A nanobody against the ribonuclease VapC

The target is ribonuclease VapC from Acidobacteriota: MILPDVNILLYAHDENSEFHAVASAWLKSVLSTEQVFFSWHTITGFLRIITNHRVSANPLTIVQAVEIVESWLEPDNSHLISLEKKNWPLFSAMLTDGQASGNLVMDAHLAAMAASSGAILASTDRDFLRFSGIKVINPIKDVN

The starting nanobody is: EVQLVESGGGLVQAGGSLRLSCVASGIDLSEHVMAWYRQPPGNERDWVATIFETWTVYADSVKGRFTVSRDNAKNTLYLQMNSLEPEDTATYYCWDFDNDIWGQGTLVTVSS

In silico complex, binder last:
């Protein structure tokens, strides 16, 4: 069970990025072989960055970006998840134990989603190492 | 309130290197989408590179020569420029996508 972070998804779909080939191959493999989890945070983060003309030379159109997200969500082994009220103790523990204030609150949210679903968090961001009770992999560096 | 201040520009010979810095105040850069732009003399601003967390992307004209990075402890964005060419002569700006804020720029002149 895998929960991809925004940065992996950006690499996988930005042909101009340094790690595009590795991330694209990894995501394709994961979508065909694993239970894959997406959050609304991850989807909206992807959409706002990949479509922005001031962020790169060749942004996707919103239509292209929507089609990509649809391709992630169409398989039966793909799941769109969110935290519910009953998960507040888990999330609050991630925030306090991880000292996740300010900009790190969104990382704690994703960590709590990984913990509640039992998924491995896939990210290039080392900030996730501050959270206990989750497993984190870096598909770009962990490939070799 | 929010300010971005570039530094490190100057005169350098072709083939040389420079490192630009962009120091932020009033915000924490670590979760922001940040970019470098450059404005050659008499031209419009051109996109150079973007960073979000560890995700980076570069304009074709600078790939392999320029590296964008960030030091969260210093709240500073960097642009390492290697193998500089006269065509790299420009005023370089850092840009915060999330706040739509620009720095004042730092001039880089590459002599042949």
């Amino acid at each position: 069970m895998i929960l991809p972070d925004v940065n992996i998804l950006l690499y996988a779909h930005d042909e101009n990025s340094e790690f595009h080939a590795v991330a694209s191959a990894w995501l394709k493999s994961v979508l065909s072989t694993e239970q894959v989890f997406f959050s609304w945070h991850t989807i909206t983060g992807f959409l706002r960055i990949i479509t922005n003309h001031r962020v790169s030379a060749n942004p996707l159109t919103i239509v292209q970006a929507v089609e990509i997200v649809e391709s992630w969500l169409e398989p039966d082994n793909s799941h769109l998840i969110s935290l519910e009220k009953k998960n507040w103790p888990l999330f609050s523990a991630m925030l306090t134990d991880g000292q996740a204030s300010g900009n790190l609150v969104m990382d704690a949210h994703l960590a709590a989603m990984a913990a509640s679903s039992g998924a491995i968090l896939a990210s290039t961001d080392r900030d996730f190492l501050r959270f206990s009770g989750i497993k984190v992999i870096n598909p770009i560096k962990d490939v070799n | 309130e929010v300010q971005l201040v570039e530094s490190g520009g100057g005169l350098v010979q072709a083939g040389g290197s420079l490192r630009l810095s962009c120091v932020a105040s009033g915000i924490d850069l670590s979760e922001h989408v940040m970019a470098w732009y450059r404005q050659p003399p008499g031209n419009e601003r051109d996109w150079v590179a973007t960073i979000f967390e560890t995700w980076t992307v570069y304009a074709d004209s600078v790939k392999g020569r320029f590296t964008v990075s960030r030091d969260n402890a210093k709240n500073t964005l960097y642009l390492q420029m290697n193998s500089l060419e006269p065509e790299d002569t420009a005023t370089y700006y850092c840009w915060d996508f999330d706040n739509d804020i620009w720095g004042q720029g730092t001039l880089v002149t590459v002599s042949s």

Numbering runs sequentially along each chain, without an antibody scheme. The site on the target combines an acidic cluster (D5, D107, D125, D127), a nonpolar patch (V6, L10, Y11, I49), and the loop from R54 to A57. The nanobody's CDR1 lies by target N103, CDR2 covers the nonpolar patch, and CDR3 faces target R48 and R54. All structures and binding effects here are model predictions, and experiments might show otherwise.

The first candidate, E31K + D98E, is a better predicted binder than the starting sequence. Binder E31 places a negative charge beside target D107, D125 and D127, whereas K31 forms salt bridges with them. E98 keeps the salt bridge that D98 makes with target R48. Turning repulsion into attraction is the likely source of the gain, although neither mutation is tested alone. This candidate becomes the parent sequence.

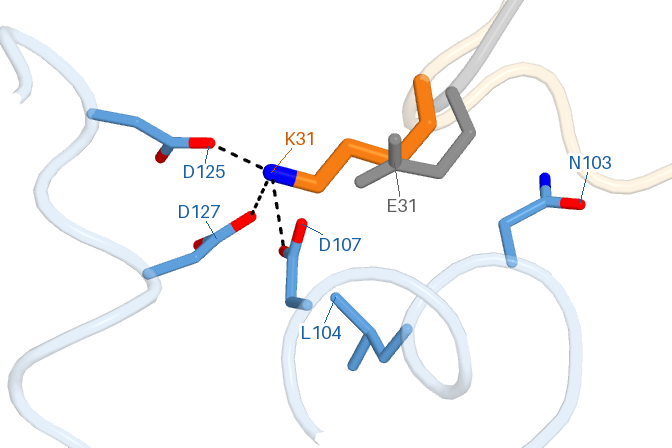
E31K beside target D107, D125 and D127, with the old side chain gray, the new one orange and target residues blue. Throughout, dashed lines are the polar contacts of just the one model drawn; the text counts only contacts that most of the models share.

D100E is predicted to destabilize the complex. Binder D100 forms a salt bridge with target R54, but E100 finds no lasting partner. The charge is the same, so the extra methylene probably puts the carboxylate out of position.

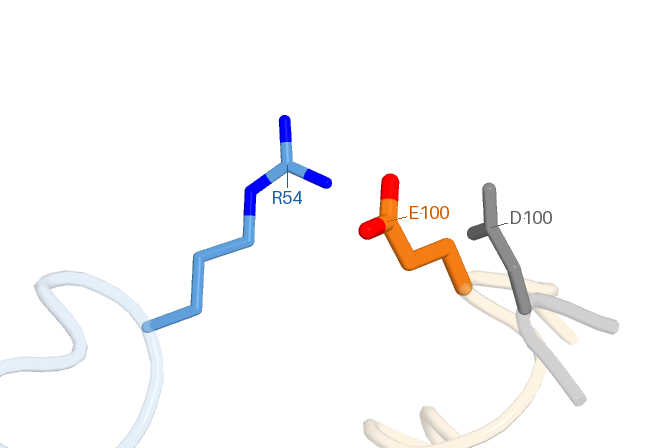
D100E and target R54.

With K31M + W55Y, the modelled interface deteriorates. Binder M31 rests against target N103 and M106 but cannot form the lysine's salt bridges. Y55 retains the tryptophan's hydrogen bond to target D14 and its contact with L10 and Y11, yet the smaller ring no longer reaches I49 or V55. Either loss could contribute.

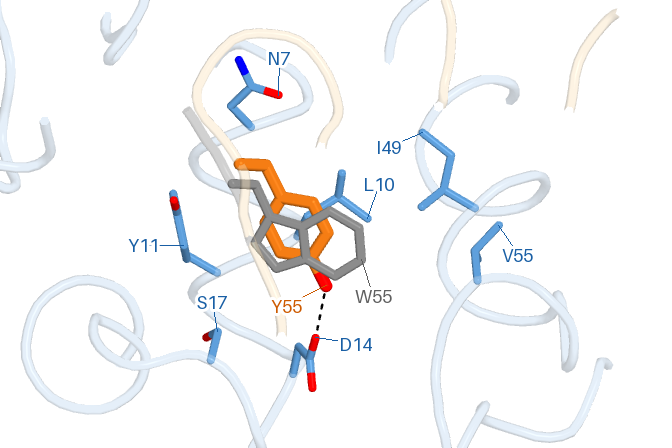
W55Y among target L10, Y11, D14, I49 and V55.

The T50L candidate is expected to be a much weaker binder. Binder T50 lies against target V55 and hydrogen-bonds to its backbone. Leucine is bulkier and lacks the hydroxyl, which may be why the candidate has no reliable modelled placement.

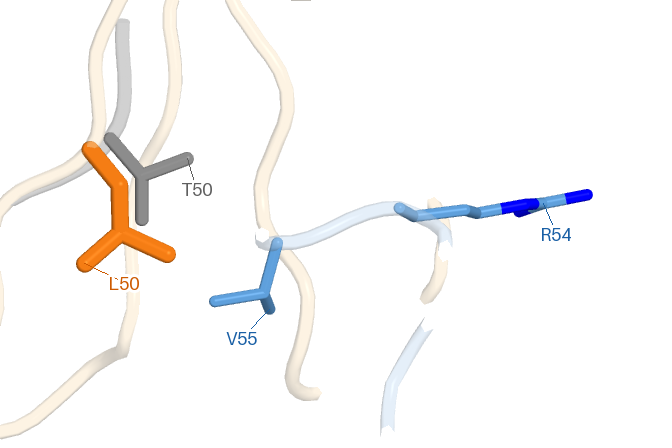
T50L near target R54 and V55.

V33I + V57S leaves predicted binding about level. Binder I33 touches target I49 and V55, as the valine does. S57 adds a hydrogen bond to target D14, which V57 only grazes, but binder F52 and W55 each give up some nonpolar contact. These changes may offset one another, and the parent sequence stays.

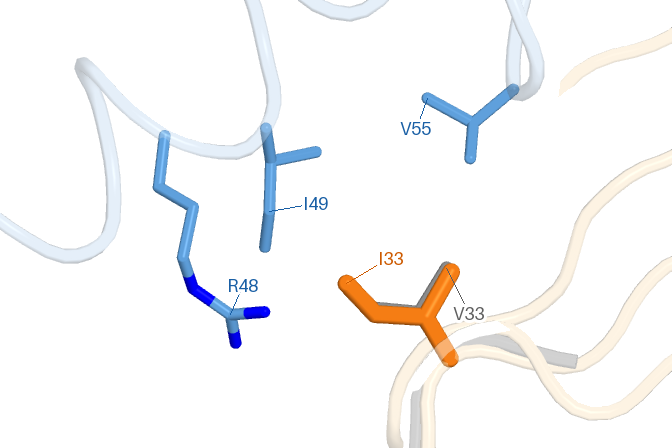
V33I near target R48, I49 and V55.

D28Y also makes little difference to the modelled interface and is not kept. Binder residue 28 hydrogen-bonds to target N103 through its backbone, which tyrosine does as readily as aspartate.

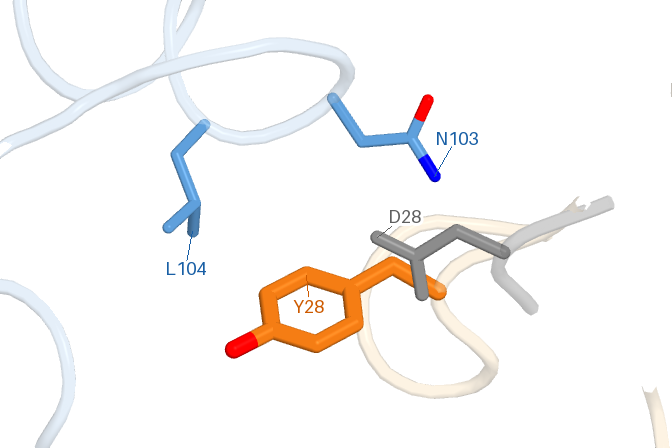
D28Y beside target N103 and L104.

V57T is predicted to stabilize the complex. Threonine has nearly the shape of valine, but its hydroxyl lets binder residue 57 hydrogen-bond to target D14. Binder T56 also gains a backbone hydrogen bond to target Y11. Serine makes the same bond to D14 without a net gain, so threonine's branched shape may help, or the accompanying V33I may mask a benefit from serine. V57T joins the parent sequence.

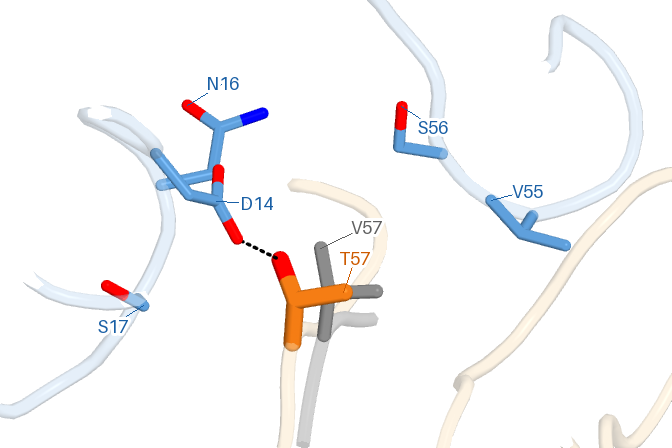
V57T near target D14, N16, V55 and S56.

The modelled interface improves with S30T + V33G. Binder S30 only brushes target N103, while T30 makes a backbone hydrogen bond to it and leans on L104. G33 gives up the valine's contact with target I49 and V55. Neighbouring binder residues adjust: K31 reaches L104 but loses its salt bridge to D127, and T56 gains a side-chain hydrogen bond to Y11. Glycine may let the loops settle differently, but the two effects cannot be separated. Both mutations are carried forward.

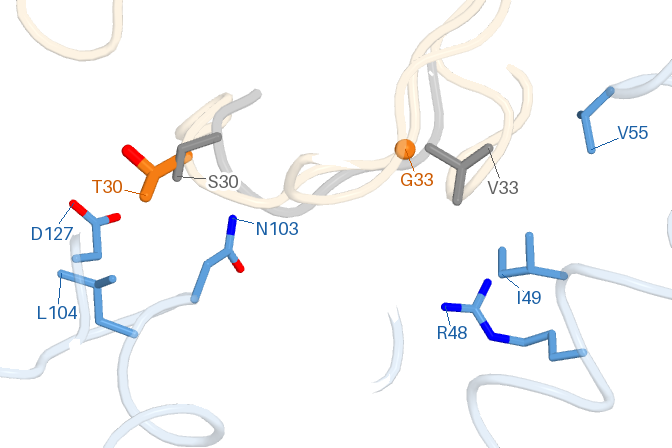
S30T + V33G with target I49, V55, N103 and L104.

T50M + T57I gives a far poorer predicted binder, with no dependable bound arrangement. The mutations remove the hydroxyls that link binder T50 to the backbone of target V55 and binder T57 to target D14. The result echoes T50L and suggests that a larger nonpolar residue fits badly at 50, though I57 may share the responsibility.

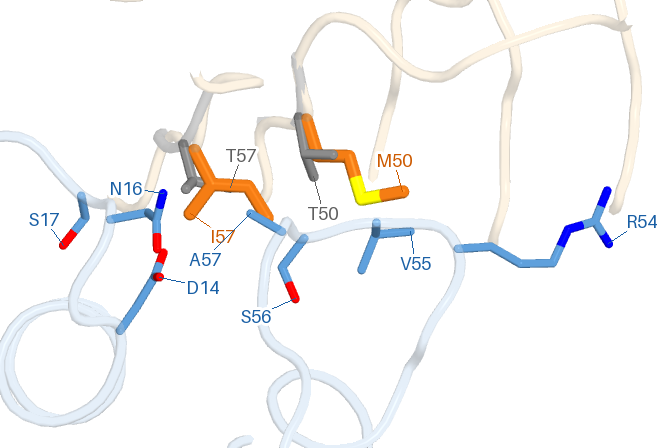
T50M + T57I, laid onto the parent's pose, near target D14, R54 and V55.

Predicted binding is essentially unchanged by F97L. Binder F97 touches target I49 and V55, and L97 keeps only V55, while binder D100 regains its salt bridge to target R54. An aromatic ring seems dispensable here, but the parent sequence retains it.

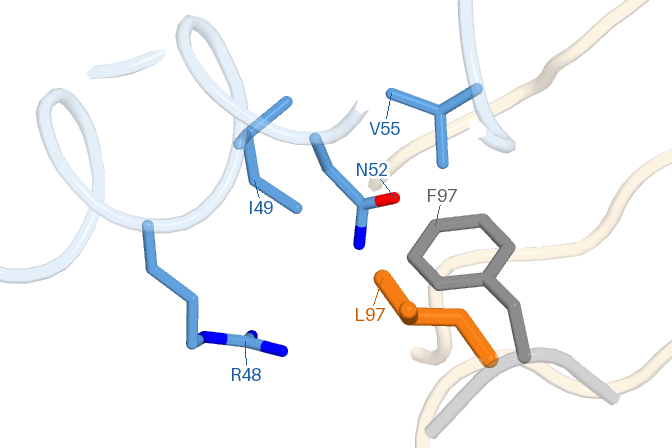
F97L near target I49, N52 and V55.

T54N + E98G is predicted to destabilize the complex severely. Binder T54 hydrogen-bonds to target N7 and T124 through its side chain and sits against D125. N54 is left with backbone hydrogen bonds to Y11 and T124. G98 abolishes the salt bridge to target R48. Polar anchors thus go from both CDR2 and CDR3, and the share of each is unknown.

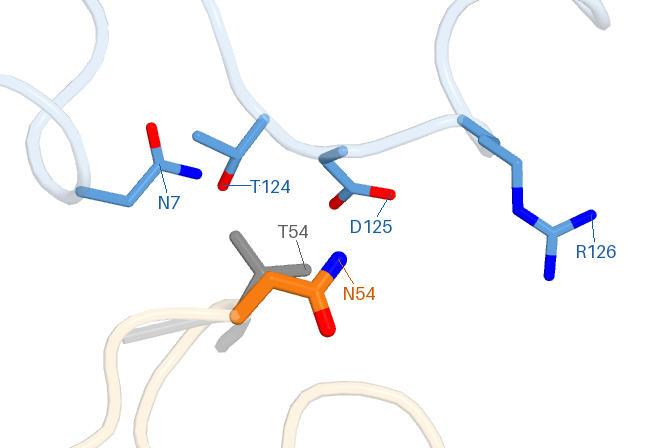
T54N beside target N7, T124 and D125.

With F52D, the modelled interface deteriorates sharply, and the nanobody cannot be placed with confidence. Binder F52 rests on target L10 and I49. Aspartate would remove that nonpolar contact and bring a charge into a spot where shedding its water is probably costly.

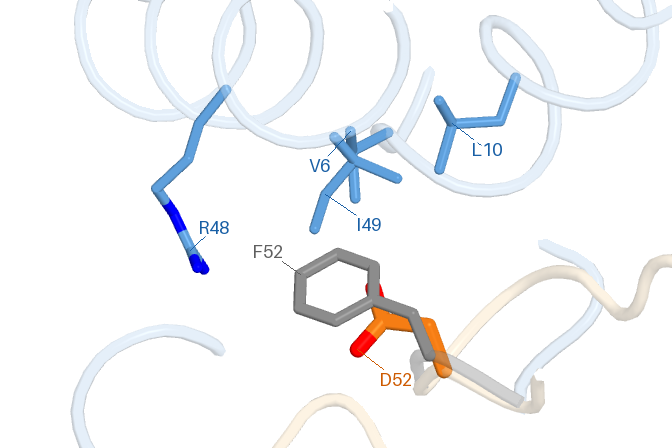
F52D, laid onto the parent's pose, among target V6, L10, R48 and I49.

D28S + D100S is expected to be a weaker binder. Binder S28 loses the backbone hydrogen bond to target N103 and hardly meets it. D100 only skims target R54 in this parent sequence, and S100 makes no persistent contact. Since tyrosine is tolerated at 28, the charge there seems unimportant; a shift in the loop or a lost attraction to R54 could explain the decline.

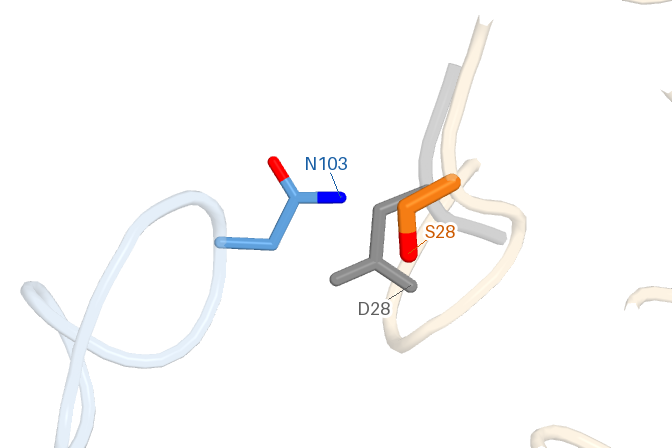
D28S and target N103.

F52Y + T56E is neither a better nor a poorer predicted binder. Binder Y52 preserves the ring's contact with target L10 and I49 and adds a hydrogen bond to R48. E56 keeps the backbone hydrogen bond to target Y11 but loses the one from the threonine side chain. The gain and loss may cancel, and neither mutation is adopted.

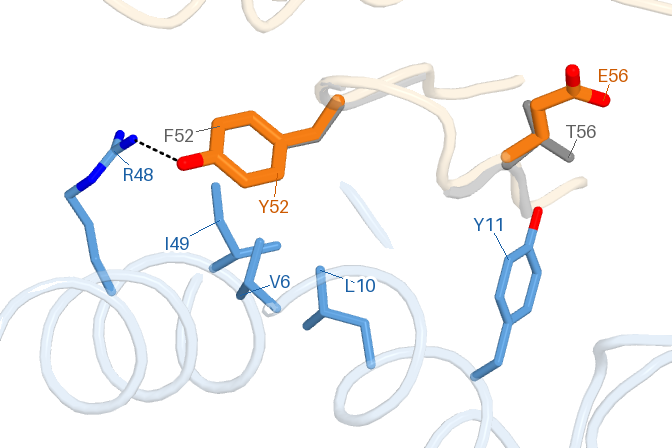
F52Y + T56E with target L10, Y11, R48 and I49.

The F52Y + D100Y candidate is expected to be a far weaker binder, and its position on the target is uncertain. Because Y52 is tolerated alongside E56, suspicion falls on Y100 or on this particular pairing. The faint contact between binder D100 and target R54 does not explain so large an effect.

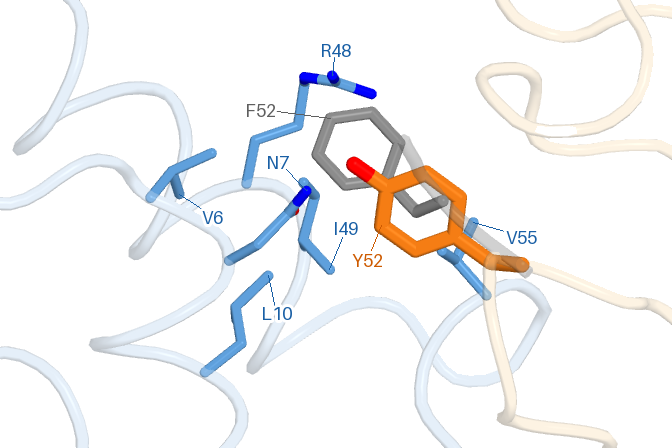
F52Y near target L10, R48 and I49.

F52L + T54R yields a much poorer predicted binder. Binder L52 still touches target I49 but loses L10. R54 in the binder forfeits the threonine's hydrogen bond to target N7 and, despite the acidic cluster nearby, brings its charge close to target R126. Reduced packing and repulsion are both plausible causes.

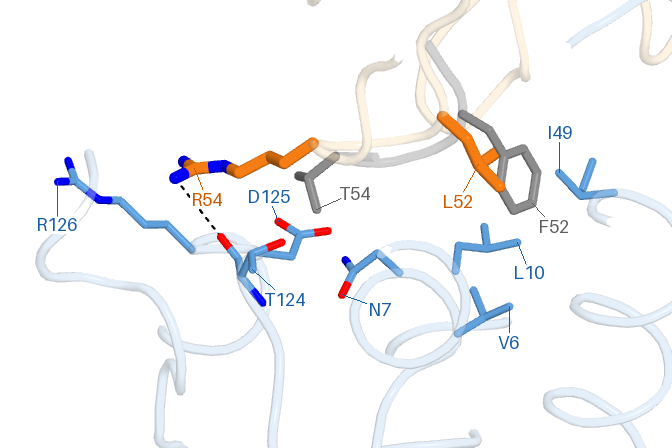
F52L + T54R with target N7, L10, I49, T124 and R126.

The best design carries S30T + E31K + V33G + V57T + D98E. It is a far better predicted binder than the starting nanobody, and its interface is modelled with confidence.

Its sequence is: EVQLVESGGGLVQAGGSLRLSCVASGIDLTKHGMAWYRQPPGNERDWVATIFETWTTYADSVKGRFTVSRDNAKNTLYLQMNSLEPEDTATYYCWDFENDIWGQGTLVTVSS

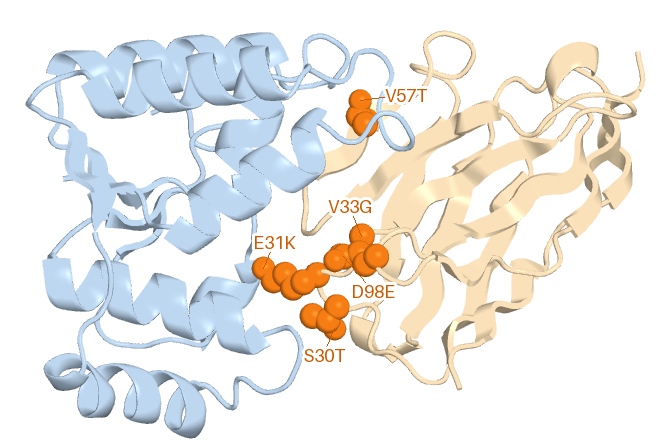
The final complex, with the target pale blue, the binder pale orange and side chains that differ from the start as orange spheres.

On this target, the predictions favor a positive side chain at binder position 31, facing target D107 and D125, and aromatic residues at 52 and 55 over L10, Y11 and I49. They favor small hydroxyl-bearing side chains where hydrogen bonds are within reach: binder T50 at the backbone of target V55, T54 at N7 and T124, and T57 at D14. An acid at binder 98 pairs with target R48, and aspartate fares best of the residues tried at 100. T30 and G33 are supported as a pair, while 97 accepts leucine and 28 accepts tyrosine. The predictions argue against bulky nonpolar residues at 50, a negative charge at 52, and probably arginine at 54, where target R126 borders the acidic cluster.